# Side-chain edits in a nanobody against a Rhabditidae glutaredoxin domain-containing protein

This site on a glutaredoxin domain-containing protein from Rhabditidae posed a mixed chemical problem. Its loops, strand and helices placed exposed backbone groups and acidic side chains beside nonpolar surface, so a binder had to cover the greasy patches while replacing the hydrogen bonds that polar groups made with water. All structures and outcomes here were computed rather than measured.

Target sequence: MGGSASTPPKPALSEHSKQIVEEVKQHAVVIYTKDGCGYCVKAKNELYEDGITYTEKNLNTVAKVIPNPQEYINGLMDLTRQRTVPQIFICGKFVGGYTELNALRPNLAKILETCSLDKGETLRREFASKI

Starting nanobody (VHH): EVQLVESGGGLVQPGGSLRLSCAASGFLFSFAAMSWVRQAPGKGLEWVAVIRFGDGKTDYVDSVKGRFTISRDNAKKSLYLQMNSLRAEDTAVYYCARVPNENEPRNPGKNGVRGQGTLVTVSS

Here is the predicted structure of the unmutated complex.
Amino acid sequence: MGGSASTPPKPALSEHSKQIVEEVKQHAVVIYTKDGCGYCVKAKNELYEDGITYTEKNLNTVAKVIPNPQEYINGLMDLTRQRTVPQIFICGKFVGGYTELNALRPNLAKILETCSLDKGETLRREFASKI
Amino acid sequence: EVQLVESGGGLVQPGGSLRLSCAASGFLFSFAAMSWVRQAPGKGLEWVAVIRFGDGKTDYVDSVKGRFTISRDNAKKSLYLQMNSLRAEDTAVYYCARVPNENEPRNPGKNGVRGQGTLVTVSS
């Protein structure tokens, strides 16, 4: 038993899962979508109504420009444990689909203000400069 | 209610400079990517520049690179466009706009919120 074996297993991350982890950290809101997804439209409309910019990664489009699209999709699903879209990341953390985004809506601005992004030093300096 | 109000346009000679401003209200400006678009007389809308929130990365249409600089002040909820070395073809009404999706080209008819614009005329 040792402490390392009893912690949640380090994800057996493919190269695509590792790439996805790093990419979602670069943007405050990332939403994975597919063509024809009604809940994806609802999620994007909700963010639009609040004035929050998102980065959309449409899986149909991504699949056409990478050499191993199924491995990329598998990497996303392994990371999130969710097979449906939308898949939404906020501050680099997976929050779920539309239902989960909607539940967060009253607090989303506060969550975004406290995001620690790799490039978040600029954002933090803007908040800290009020003094 | 979301509002964007552009200002700073005017008549300027070729080679001159102008600084456009956009005052924003009614949305989470600090978490919105922002853009400038323009409409020359008799033409459709053209995207000019964008600035991301967070890291502040910028991008420009090729025709203005090196001459125009987009910037923002989140504390003042303001967006700016510094325009240097102006040319006759820069004559247009300039609008600021939100960018809801950073991975799609700006669609002026679908961005939803754009101000009333400020006219820039570059002429002798």

Numbering is sequential along each chain, not by an antibody scheme, and residues belong to the nanobody unless marked as the target's. At the start, CDR1 lay against target Ile52, Thr53 and the helix around Leu112, CDR2 met target Gln26 to Ala28, and CDR3 ran along target Thr53 to Glu56.

## S30K + G54D

S30K + G54D was predicted to bind far better than the start and became the working design. Neither original residue had a steady contact. Lys30 formed a salt bridge with target Glu113, while Asp54 packed against target His27 and Ala28 and hydrogen-bonded to the latter's backbone. Either edit, or both, could explain the gain.

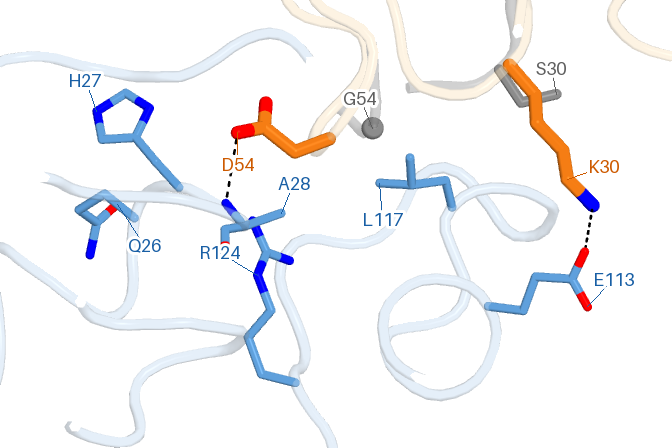
S30K + G54D near target His27, Ala28 and Glu113, with old side chains gray, new ones orange and target residues blue. In every panel, a dashed line is a polar contact in that particular model; the text counts only contacts that most of the models share.

## D55I + P100F

D55I + P100F was predicted to weaken binding and was dropped. Ile55 lost the aspartate's marginal touch on target Gln26, while Phe100 kept proline's contacts with target Tyr48 and Tyr54. Small packing changes elsewhere ran both ways, leaving no clear explanation.

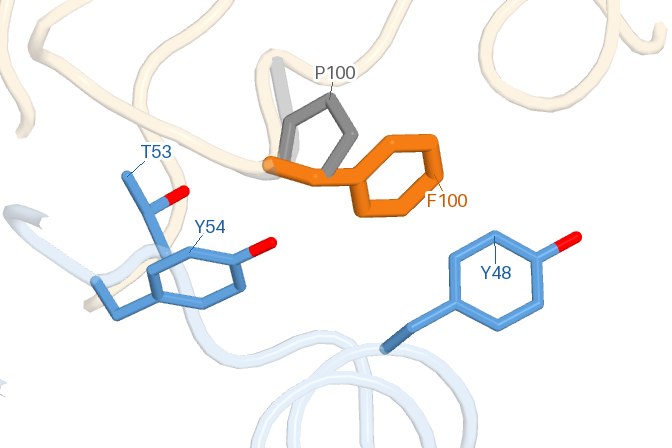
P100F beside target Tyr48, Thr53 and Tyr54.

## F53M + D54L

F53M + D54L was computed to be roughly neutral and was not kept. Met53 still met target Thr53 but lost Ala28 and Leu117. Leu54 touched only target His27 and gave up the aspartate's hydrogen bond, suggesting that this bond was dispensable here.

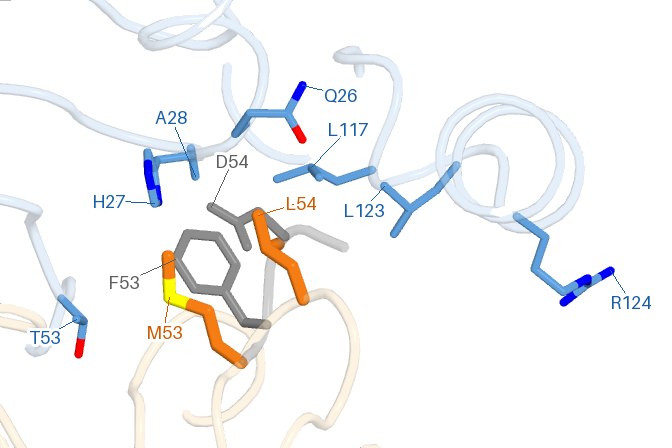
F53M + D54L near target His27, Ala28, Thr53 and Leu117.

## F31L + A33D

F31L + A33D was predicted to destabilize the complex severely and was discarded. The nanobody could no longer be placed reliably. Phe31 had covered target Ala109, Leu112, Glu113 and Leu117, and Ala33 had sat against target Thr53. Leucine may have underfilled the patch, or aspartate may have forced a charge into a tight space.

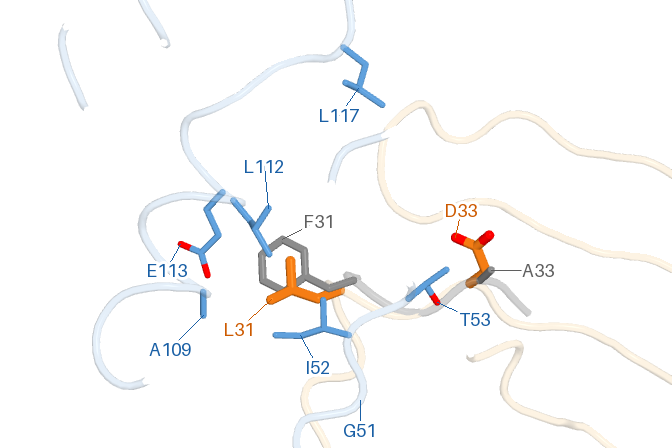
F31L + A33D with target Thr53, Ala109, Leu112 and Glu113.

## F53D + N101H

F53D + N101H was computed to be highly unfavorable and was rejected, with no dependable binding geometry. Phe53 had rested on target Ala28, Thr53 and Leu117, where a carboxylate would probably be costly to bury. Histidine may also have disrupted Asn101's hydrogen bonds to target Glu56.

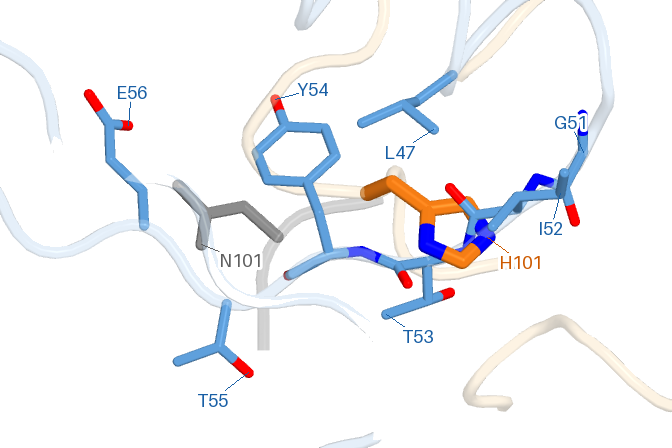
N101H, superimposed on the working design's pose, near target Tyr54, Thr55 and Glu56.

## P100I + N111L

With P100I + N111L the modelled interface improved, and both edits entered the working design. Ile100 preserved proline's packing on target Tyr48 and backbone bond to target Tyr54, and added packing against Tyr54. A branched aliphatic chain plausibly suited these aromatic neighbors. Arg98, Val99 and Glu102 also gained packing. Position 111 had no steady contact before or after, though an indirect contribution remained possible.

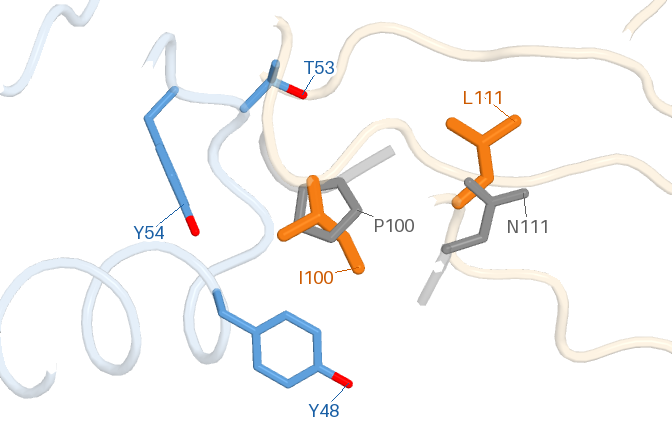
P100I + N111L, shown with target Tyr48, Thr53 and Tyr54.

## A33S + N107I

A33S + N107I left predicted binding about the same and was not adopted. Ser33 reproduced alanine's contacts with target Thr53, and position 107 stayed off the interface. Glu102 lost its hydrogen bonds to target His27 and Thr55 at no evident net cost.

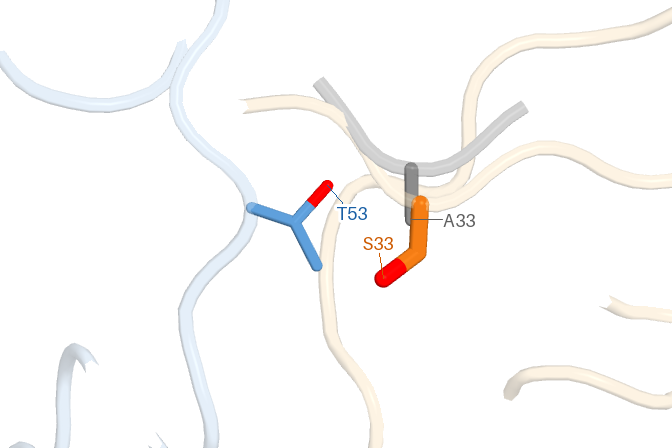
A33S beside target Thr53.

## L28K + N101V

L28K + N101V was predicted to bind far worse and was set aside. Leu28 had packed on target Ile52 and bonded to the backbone of target Asp50, whereas lysine only grazed that loop. Val101 touched target Tyr54 and Glu56 but lacked the amide that had hydrogen-bonded to Glu56. Either loss could have driven the accompanying shift in pose.

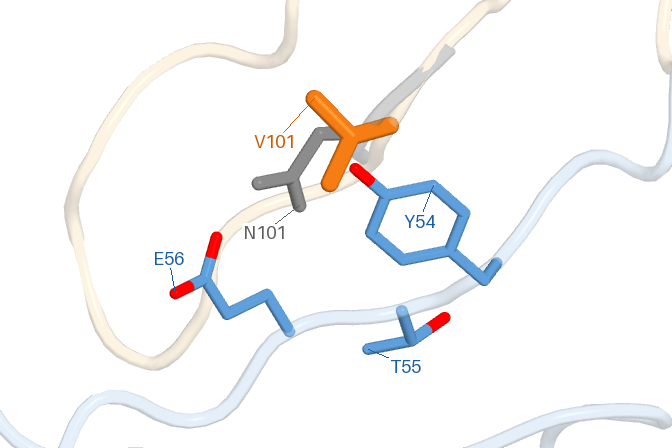
N101V alongside target Tyr54, Thr55 and Glu56.

## D54A + R98N

The modelled interface deteriorated sharply with D54A + R98N, so neither edit was kept. The nanobody shifted, and Ala54 lost hold of target Ala28. Arg98 had packed on target Tyr48 and bonded to its backbone, but Asn98 only brushed target Gly51. Since an earlier variant had tolerated losing Asp54, the shorter reach at 98 was the likelier cause.

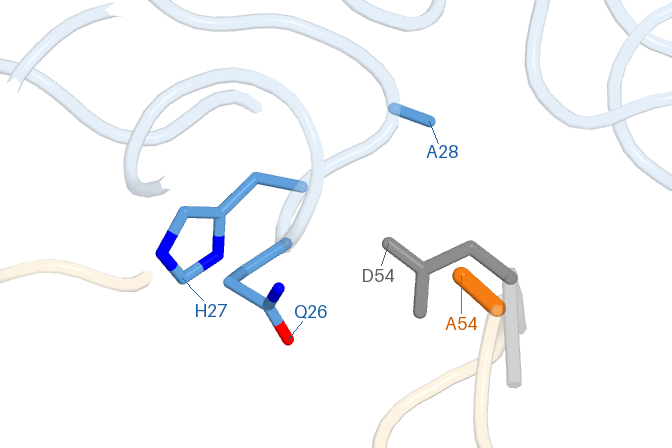
D54A near target Gln26, His27 and Ala28.

## I100S + E102T

I100S + E102T was computed to be unfavorable and was dropped. Both positions kept their backbone bonds to target Tyr54. However, Ser100 no longer packed against that tyrosine, and Thr102 lost target His27 and Thr53 while still bonding to Thr55. The smaller side chains probably covered too little surface.

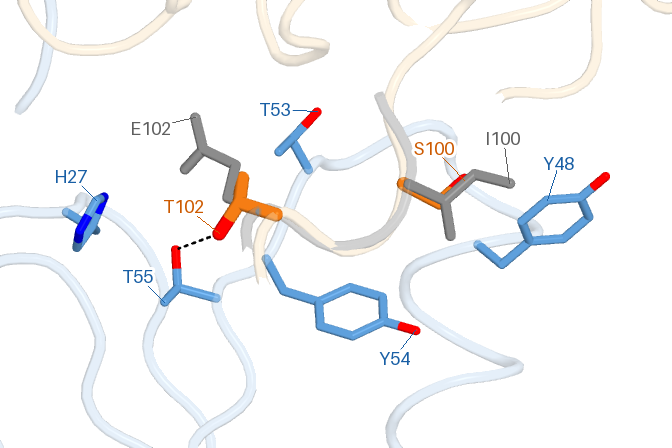
I100S + E102T among target His27, Tyr48, Tyr54 and Thr55.

## R52Q + F53D

R52Q + F53D was predicted to weaken binding greatly and was rejected. Arg52's hydrogen bond to target His27 vanished, as did Phe53's packing on target Ala28 and Thr53, and the nanobody moved. Both variants carrying Asp53 fared badly while the one with methionine held level, suggesting a need for nonpolar bulk there.

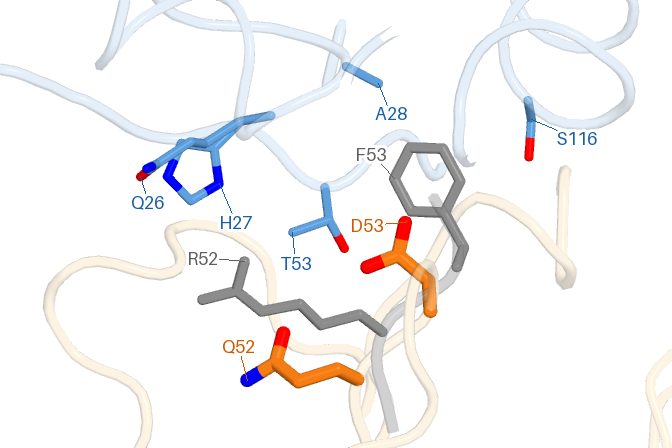
R52Q + F53D near target Gln26, His27, Ala28 and Thr53.

## A32T + E102Y

A32T + E102Y was predicted to bind about as well as the working design, which stayed unchanged. Thr32 hydrogen-bonded to the backbone of target Gly51, which alanine had only skimmed. Tyr102 packed on target His27 but gave up glutamate's side-chain hydrogen bonds, and Arg98 lost target Tyr48. Gains and losses may have cancelled.

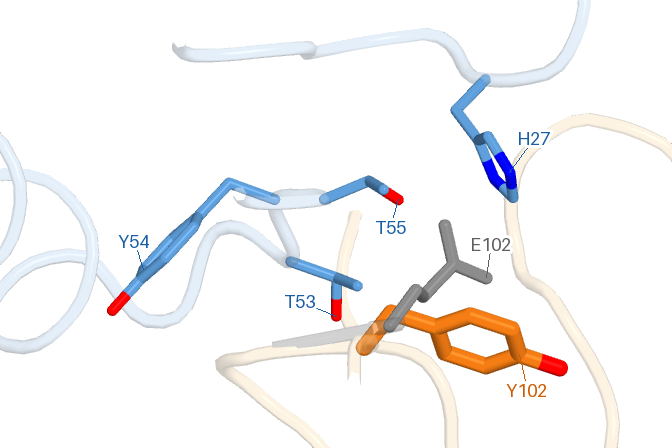
E102Y with target His27, Thr53, Tyr54 and Thr55.

## A33S + P105A

A33S + P105A was predicted to stabilize the complex, and both edits were carried forward. The contacts did not explain this: Ser33 met target Thr53 as alanine had, position 105 made no steady contact, and Glu102 again lost its side-chain hydrogen bonds. Because A33S had brought no gain alongside N107I, removing the proline may have helped, perhaps by relaxing CDR3.

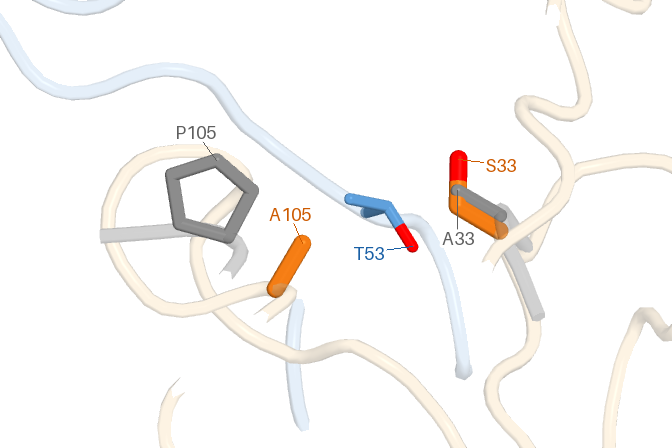
A33S + P105A, shown with target Thr53.

## F31L + R98E

F31L + R98E was computed to be strongly unfavorable and was discarded, as no trustworthy pose emerged. Leucine removed the ring that had covered target Ala109, Leu112 and Glu113. Glutamate could not replace arginine as a hydrogen-bond donor to target Tyr48's backbone, and may have been repelled by target Asp50.

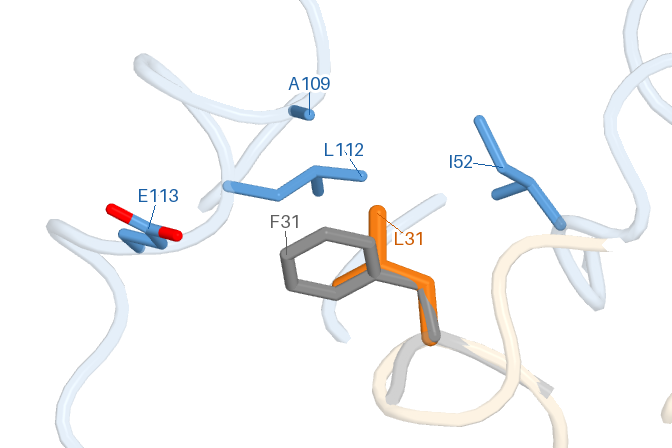
F31L, superimposed on the working design's pose, near target Ile52, Ala109, Leu112 and Glu113.

## R98K + E102R

R98K + E102R was predicted to bind much worse and was not retained. Lys98 kept the bond to target Tyr48's backbone but lost arginine's packing on target Tyr48 and Gly51. Arg102 kept its backbone bond but lost target Thr53. Positive charge alone may have been insufficient at 98, or the charge reversal at 102 may have been costly.

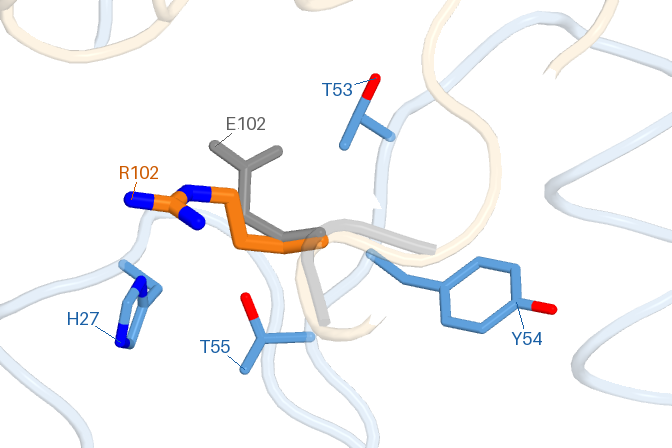
E102R beside target His27, Thr53, Tyr54 and Thr55.

## F31W + E102Y

With F31W + E102Y the modelled interface was about as favorable as before, and neither edit was kept. Trp31 held phenylalanine's contacts and added target Ile52, while Leu28 lost target Ile52 and Asp50, so the larger ring may simply have displaced its neighbor. Tyr102 exchanged packing on target Thr53 for His27.

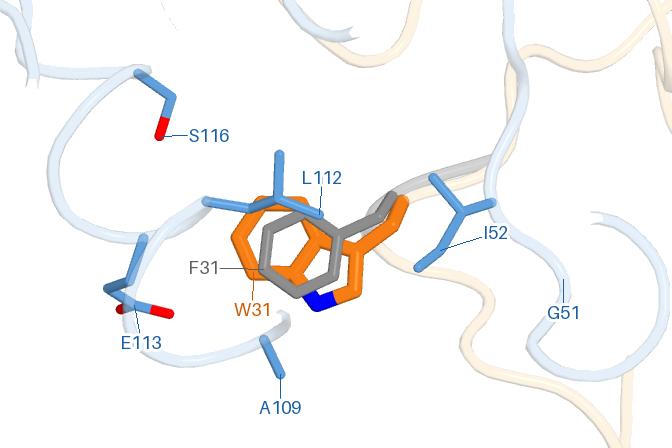
F31W among target Ile52, Ala109, Leu112 and Glu113.

## What the target wants from a binder

The best design carried S30K + A33S + G54D + P100I + P105A + N111L and was predicted to bind far better than the start, with a confidently modelled interface.

Final sequence: EVQLVESGGGLVQPGGSLRLSCAASGFLFKFASMSWVRQAPGKGLEWVAVIRFDDGKTDYVDSVKGRFTISRDNAKKSLYLQMNSLRAEDTAVYYCARVINENEARNPGKLGVRGQGTLVTVSS

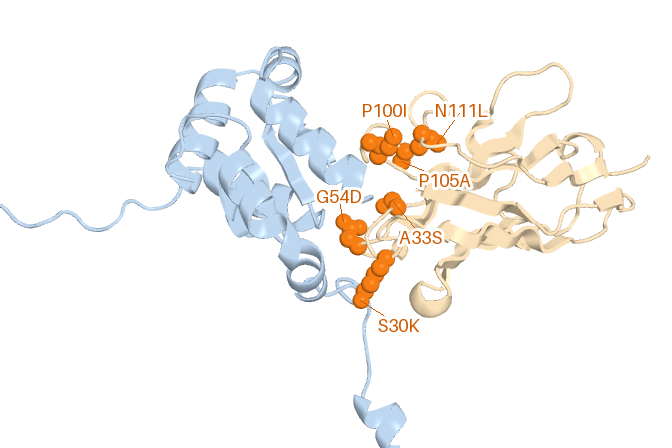
The whole final complex, with the target pale blue, the nanobody pale orange and side chains that differ from the start as orange spheres.

Because edits came in pairs, preferences at single positions remained inferences. The predictions favored backbone hydrogen bonds from positions 31, 33, 99, 100 and 102 to target Thr53 and Tyr54, surrounded by fitted nonpolar groups: leucine at 28, an aromatic ring at 31, phenylalanine or methionine at 53, and isoleucine at 100. Among polar groups, they favored Lys30 facing target Glu113, Arg52 at target Gln26 and His27, Arg98 reaching target Tyr48, and Asn101 bonding to target Glu56. Asp54 suited target Ala28 but appeared replaceable, position 33 accepted alanine or serine, and 102 accepted glutamate or tyrosine.

The predictions disfavored variants that put charge on the packing positions 28, 33 or 53, removed the ring at 31, replaced Arg98 or Asn101, or carried serine or phenylalanine at 100 or arginine at 102.